Supplementary Note: Sequential mutation of a nanobody against a Leptospira carrier domain-containing protein

The target is a carrier domain-containing protein from Leptospira; the sequence used may be a single domain of it: MEDKVKQIMAKVFAVDISQITEAIAPGKLKAWDSIRHMKMILALEEEFGIEFEPEEIGQMLNLKLVLNILSEKV
The binder is a nanobody, and the starting design is: QVQLVESGGGLVQAGASLRLSCAASGSISSRSILDMGWYRQAPGKQRELVAAILSRYGITNYADSVKGRFTISRDRAKNMVYLQMNSLKPEDTAVYYCNFETFRYLELELSWGQGTQVTVSS

Modelled complex:
């Protein structure tokens, strides 16, 4: 799961996968803006065949939170 | 592979309106489409973003030069994107390209149309 999520994030943010660390967040990684955040959500929904709730979307603000929220839905 | 076809371009007078349409052909699920947009390129200039819309969430983004005059919209069921262009100016003269960004099999893919000419005379 984690490896797929990192690959998705790297592609959506257009950065090298080595930059996808526990330290990234909106406002810390410049590429992680509101538009790319929603593109990340769409890509995760397509890959894992799920839909996130609005409150979950707003909480997916770092790699650990993305993984935790995703794991509860698969 | 997605093929995109633009339509609705033409020659108009300044102040007129045009509506561009872009249709995706081929077998593509609407869920795979992340983003749809319109770009334009005038002779001797770089291709520039005009407007984009996130497929499912409908969030829009416009170039400053077209804000208040152009409106992007889409029909998700038909995999179509539209650009309503009002109050056209000579500086809007360009070839307009639609673009779809899709995500499948851990790959992002950008697809471009062949373009439609918009010419605005003074």
All structures and outcomes below are computed, and none has been tested by experiment. Residues are numbered sequentially along each chain as shown.

1. The first round introduces Y57→L in CDR2 of the starting design, which is the incumbent at this point. Y57 of the binder lies against M38, L42 and I57 on the target's helices and hydrogen-bonds to the target's E45. With Y57→L in place, the binder is predicted to outbind the incumbent, and the mutation is carried forward. L57 keeps the contacts with M38 and L42 but gives up the hydrogen bond to E45 and the contact with the target's I57. A likely reason is that a purely greasy side chain suits the hydrophobic M38 and L42 well enough to outweigh the lost polar contact.

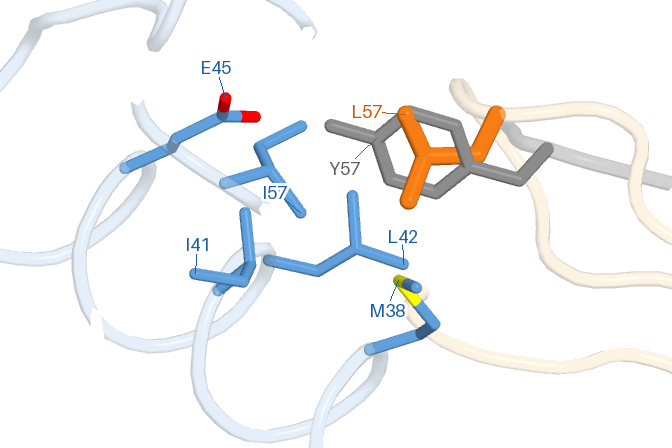
Close-up of Y57→L, with the old side chain in gray, the new one in orange and the target's M38, I41, L42, E45 and I57 in blue. Throughout, dashed lines are the polar contacts of just the one model drawn; the text goes by what most predictions agree on, which may be fewer bonds.

2. The second round tests L106→F in CDR3. L106 of the binder rests on the target's I8 and E47, both in helices. Introducing L106→F into the binder lowers its predicted affinity for the target, so the incumbent stays as it was. F106 still meets I8 and E47 and also reaches K4 and Q7, while the neighboring L108 loses its contact with the target's V12. The wider contact does not translate into a better prediction. The phenylalanine ring may simply be bulkier than this spot accommodates comfortably.

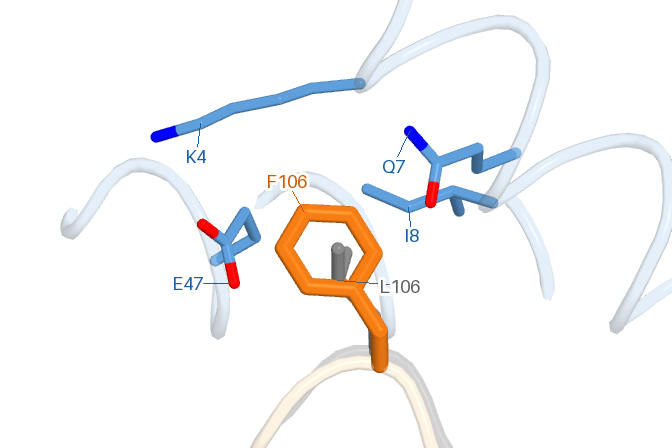
Close-up of L106→F, with the target's K4, Q7, I8 and E47 drawn.

3. The third round combines R31→Y in CDR1 with F103→Y in CDR3. The side chain of R31 hydrogen-bonds to the target's backbone at E45 and I50 and also lies against G49, whereas F103 sits on the target's I8 and A43. Engineered into the incumbent together, the R31→Y and F103→Y mutations are predicted to loosen binding to the target, and neither is kept. Y31 makes no lasting contact. Y103 stays against A43, gains E46 and E47, including a hydrogen bond to E47, and leaves I8. Elsewhere, the binder's S32 picks up a contact with E46 and L106 loses one with E47. Moving an aromatic side chain off the greasy I8 may be part of the cost, but the round cannot separate the two mutations.

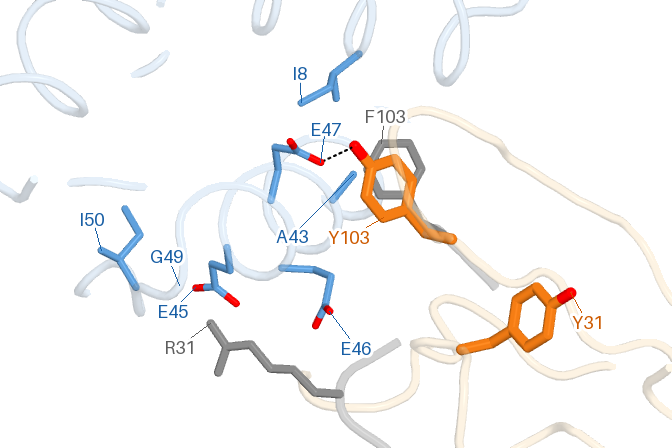
Close-up of F103→Y and R31→Y, with the target's I8, A43, E45, E46, E47, G49 and I50 drawn.

4. The fourth round pairs L34→T in CDR1 with R104→Y in CDR3. L34 of the binder nestles against L42 and A43 of the target, while R104 has no lasting contact in the incumbent. Carrying L34→T and R104→Y, the binder is probably a much weaker binder than the incumbent, according to the prediction, and both mutations are dropped. The model no longer places the binder reliably, so no new contacts can be read. Threonine is smaller and more polar than leucine, which may leave the hydrophobic L42 and A43 poorly covered, although R104→Y could contribute as well.

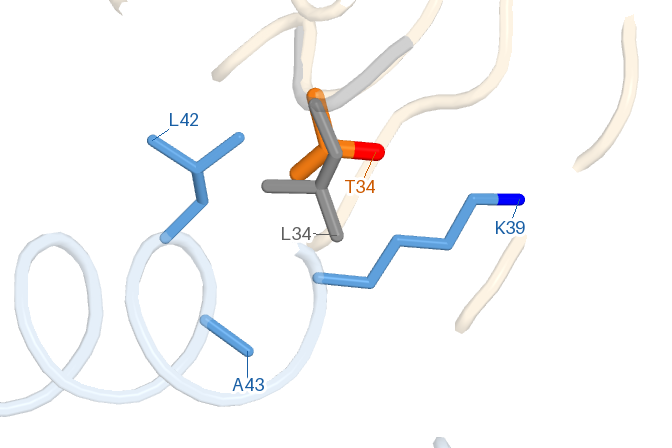
Close-up of L34→T, with the target's K39, L42 and A43 drawn.

5. The fifth round makes two mutations in CDR2, L57→K and I59→K. L57, now part of the incumbent, covers the target's M38 and L42, and I59 also touches M38. Following L57→K and I59→K, the binder–target complex shows severely impaired binding in the prediction, and the incumbent is retained. Here too the model gives no dependable placement, so the fate of the individual contacts is unknown. Both mutations put a positive charge where a greasy side chain had faced hydrophobic residues, a plausible reason for the loss. Their separate shares remain unresolved.

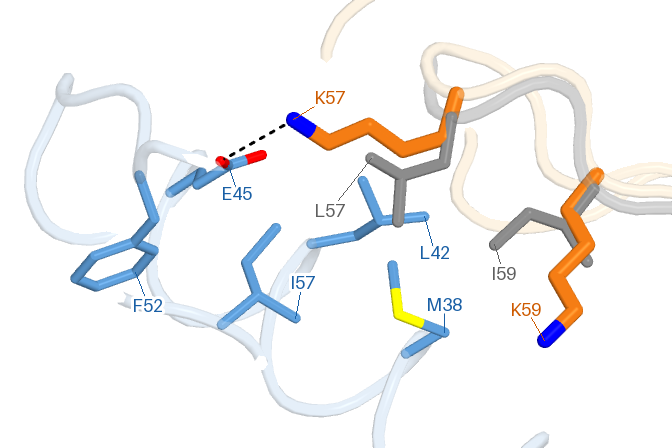
Close-up of L57→K and I59→K, with the target's M38, L42, E45, F52 and I57 drawn.

6. The sixth round brings together T60→P in CDR2 and two CDR3 mutations, Y105→G and E109→T. None of the three original residues has a lasting contact with the target. With T60→P, Y105→G and E109→T in place, the binder is predicted to outbind the incumbent, and all three mutations are carried forward. The new residues make no lasting contacts either. Elsewhere, the binder's S32 loses a hydrogen bond to E46 and L108 loses its contact with V12. The contacts therefore do not explain the gain, and nothing in this round shows which mutation is responsible.

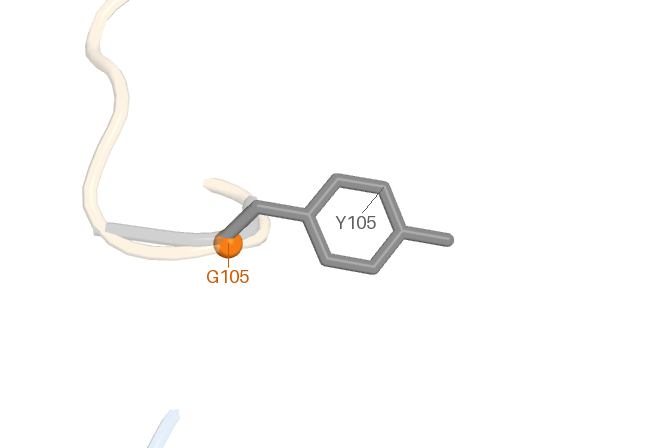
Close-up of Y105→G, with no target residue close enough to be drawn.

7. The seventh round tests S32→N in CDR1. In the incumbent, S32 has only a marginal contact with the target's E46. Introducing S32→N into the binder lowers its predicted affinity for the target, and serine is kept. N32 does form a hydrogen bond to E46, so an added polar contact is not enough by itself to improve the prediction. Asparagine is larger than serine, and the extra size may be poorly tolerated here.

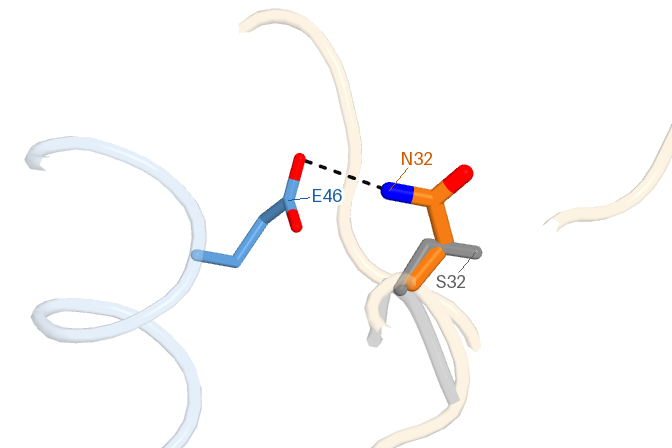
Close-up of S32→N, with the target's E46 drawn.

8. The eighth round pairs L34→H in CDR1 with L108→R in CDR3. L34 still lies against the target's L42 and A43, while L108 only grazes K11. Engineered into the incumbent, the L34→H and L108→R mutations are predicted to loosen binding to the target greatly, and both are rejected. The model offers no trustworthy placement from which to read new contacts. Histidine is more polar than leucine and so a poorer match for L42 and A43, while an arginine near K11 would bring two positive charges together. Either effect could contribute.

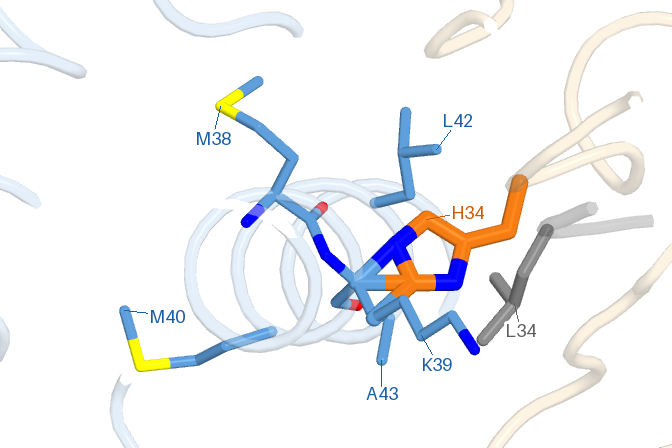
Close-up of L34→H, with the target's M38, K39, M40, L42 and A43 drawn.

9. The ninth round combines D35→E in CDR1 with L108→G in CDR3. D35 of the binder forms a salt bridge with the target's K39 and lies close against it, and L108 has its slight contact with K11. Carrying D35→E and L108→G, the binder is probably far weaker than the incumbent, as the model predicts, and neither mutation is kept. E35 preserves the salt bridge but not the close packing against K39, G108 touches nothing lastingly, and L106 loses its contact with E47. Glutamate has the same charge as aspartate but is longer, so its fit against K39 may be worse. The part played by L108→G cannot be separated.

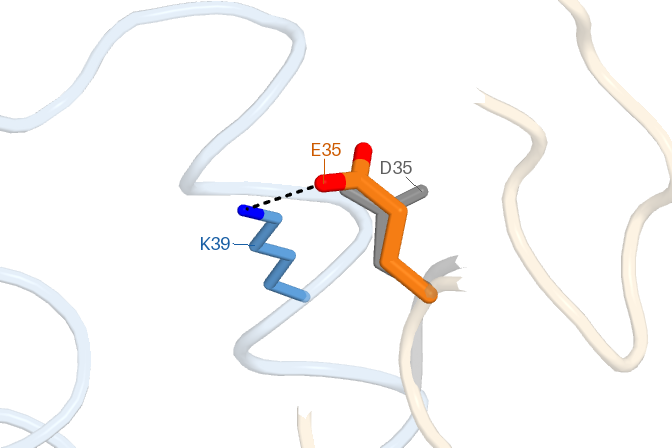
Close-up of D35→E, with the target's K39 drawn.

10. The tenth round returns to CDR1 with S32→V. S32 has the same marginal contact with the target's E46 as before. Following S32→V, the binder–target complex shows impaired binding in the prediction, and serine stays. V32 also makes only a marginal contact with E46, so the contacts themselves explain little. Valine is both larger than serine and nonpolar, and neither property offers an obvious benefit beside a charged glutamate.

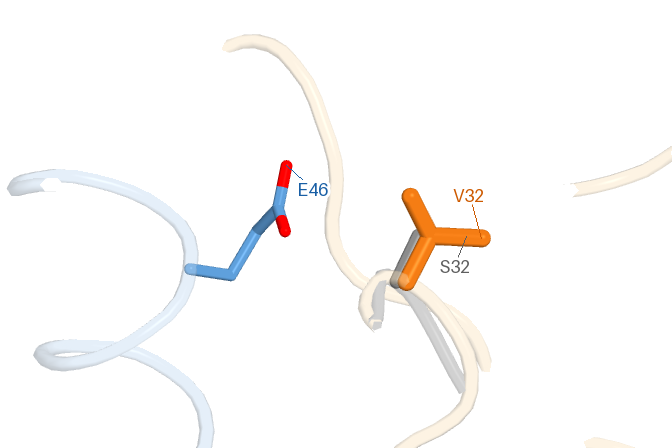
Close-up of S32→V, with the target's E46 drawn.

11. The eleventh round joins R31→S in CDR1 with L110→N in CDR3. In the incumbent, R31 has only a slight contact with the target's E46, and L110 has no lasting contact. With R31→S and L110→N in place, the binder is predicted to outbind the incumbent, and both mutations are carried forward. S31 hydrogen-bonds to E46, while N110 remains without a lasting contact. E101 no longer lies against K39, though its salt bridge with that residue remains. A small polar serine is a reasonable partner for a glutamate, which may help, but L110→N could also account for some of the gain.

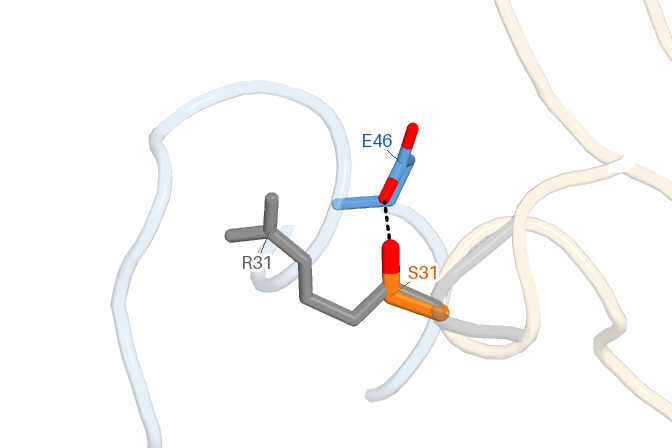
Close-up of R31→S, with the target's E46 drawn.

12. The twelfth round changes three residues: S31→N and S32→R in CDR1, and L106→Y in CDR3. S31 holds its hydrogen bond to the target's E46, S32 makes slight contact with the same residue, and L106 rests on I8 and E47. Introducing S31→N, S32→R and L106→Y into the binder lowers its predicted affinity for the target sharply, and the incumbent stands. N31 is left with a marginal contact, R32 forms a salt bridge with E46, and Y106 spans K4, Q7, I8 and E47, with a hydrogen bond to E47. Meanwhile, the binder's R104 loses its own salt bridge with E46. The new arginine may thus replace an existing charge pair rather than add one, though the three mutations cannot be told apart.

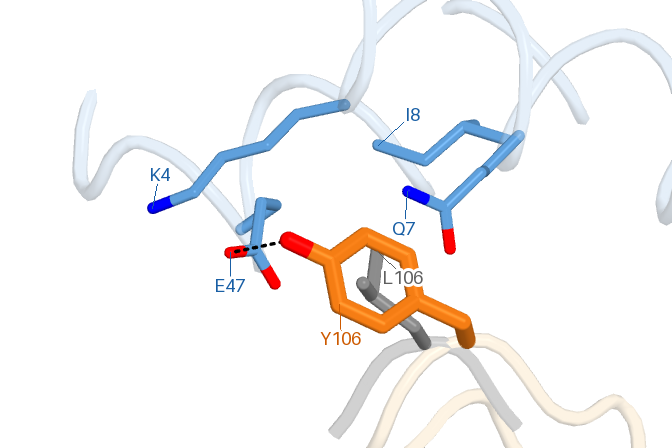
Close-up of L106→Y, with the target's K4, Q7, I8 and E47 drawn.

13. The thirteenth round alters three CDR3 residues, with E101→D, E107→D and L108→V. E101 forms a salt bridge with the target's K39, while E107 and L108 each have only a slight contact with K11. Engineered into the incumbent, the E101→D, E107→D and L108→V mutations are predicted to loosen binding to the target severely, and all are discarded. The model does not settle on a reliable placement. Aspartate keeps the negative charge but is shorter than glutamate, so D101 may reach K39 less well. That remains a guess, since three residues changed at once.

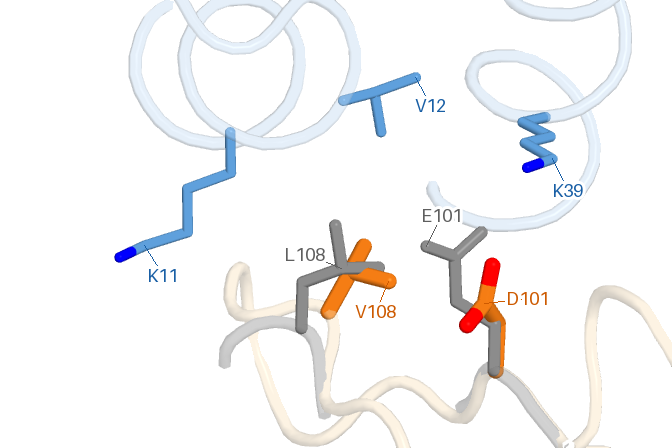
Close-up of E101→D and L108→V, with the variant laid onto the earlier design's pose and the target's K11, V12 and K39 drawn.

14. The fourteenth round tests L106→R in CDR3. L106 keeps its place against the target's I8 and E47. Carrying L106→R, the binder is probably a weaker binder than the incumbent, in the model's estimate, and leucine is retained. R106 forms a salt bridge with E47 and a hydrogen bond to Q7, but it also lies against K4, which carries the same charge, and its contact with I8 is gone. Repulsion from K4 and the loss of a greasy contact may together outweigh the new polar ones.

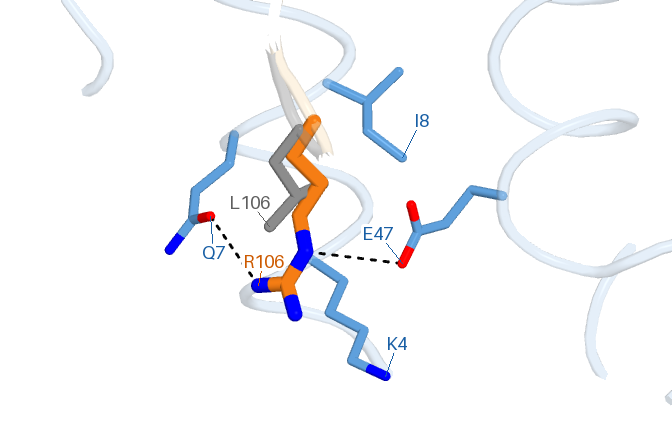
Close-up of L106→R, with the target's K4, Q7, I8 and E47 drawn.

15. The fifteenth round pairs L57→Q in CDR2 with E101→R in CDR3. L57 covers the target's M38 and L42, and E101 holds its salt bridge with K39. Following L57→Q and E101→R, the binder–target complex shows drastically impaired binding in the prediction, and both mutations are rejected. No reliable placement emerges. Arginine at 101 would set a positive charge against the positive K39, and glutamine is a more polar partner for M38 and L42 than leucine. Both changes are plausible causes, and the round does not rank them.

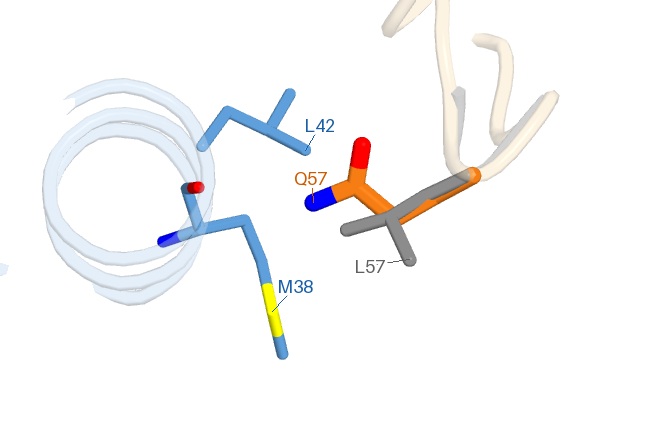
Close-up of L57→Q, with the variant laid onto the earlier design's pose and the target's M38 and L42 drawn.

16. The sixteenth round tests G105→Y in CDR3, restoring the residue found in the starting design. G105 has no more than a marginal contact with the target's E47. With G105→Y in place, the binder is predicted to match the incumbent, which is left unchanged. Y105 makes no lasting contact, in keeping with a position that has little direct role at the interface. The result also hints that Y105→G contributed little to the gain in round 6, although the surrounding sequence has changed since then.

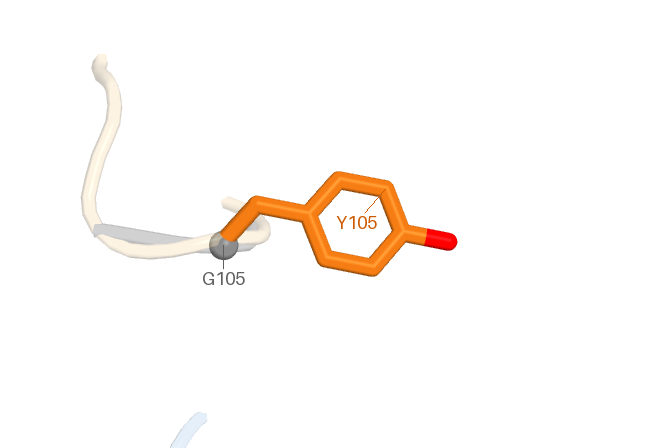
Close-up of G105→Y, with no target residue close enough to be drawn.

The overall best is the design from round 11, which carries Y57→L, T60→P, Y105→G, E109→T, R31→S and L110→N and is predicted to bind far better than the starting design: QVQLVESGGGLVQAGASLRLSCAASGSISSSSILDMGWYRQAPGKQRELVAAILSRLGIPNYADSVKGRFTISRDRAKNMVYLQMNSLKPEDTAVYYCNFETFRGLELTNSWGQGTQVTVSS

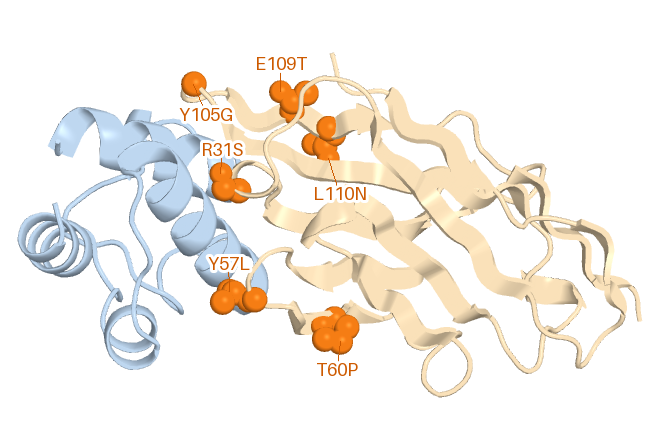
The whole final complex, with the target in pale blue, the binder in pale orange and the side chains that differ from the starting design shown as orange spheres.

Taken together, the predictions favor a binder that matches a greasy strip on the target's helices and the charged residues around it. At 57, leucine is the best side chain tried: it is predicted to improve on tyrosine, and the rounds that bring in lysine or glutamine fare far worse, though each includes a second mutation. At 34, leucine covers L42 and A43, and both rounds that replace it with something more polar collapse, again with a partner mutation involved. At 106, leucine against I8 and E47 is favored over phenylalanine and arginine, each tested alone, so extra reach or extra polar contacts do not make up for its loss. F103, against I8 and A43, also looks worth keeping, on weaker evidence.

Around this strip, the target's K39 calls for negative charge. D35 and E101 supply it, and even substitutions that keep the charge but change the length appear in rounds with large predicted losses, always alongside other mutations. The acidic E45, E46 and E51 suit the binder's R56 and R104, although R56 is never varied and R104 is changed only together with L34. Near E46, a small serine is favored at 32 over asparagine or valine, and serine at 31 belongs to an improved pair. The predictions advise against polar or charged side chains facing M38, L42 and A43, positive charge facing K39 or K4, and bulk at 32 or 106. The gain from T60→P, Y105→G and E109→T is a reminder that residues without lasting contacts can matter too, for reasons the contacts do not reveal.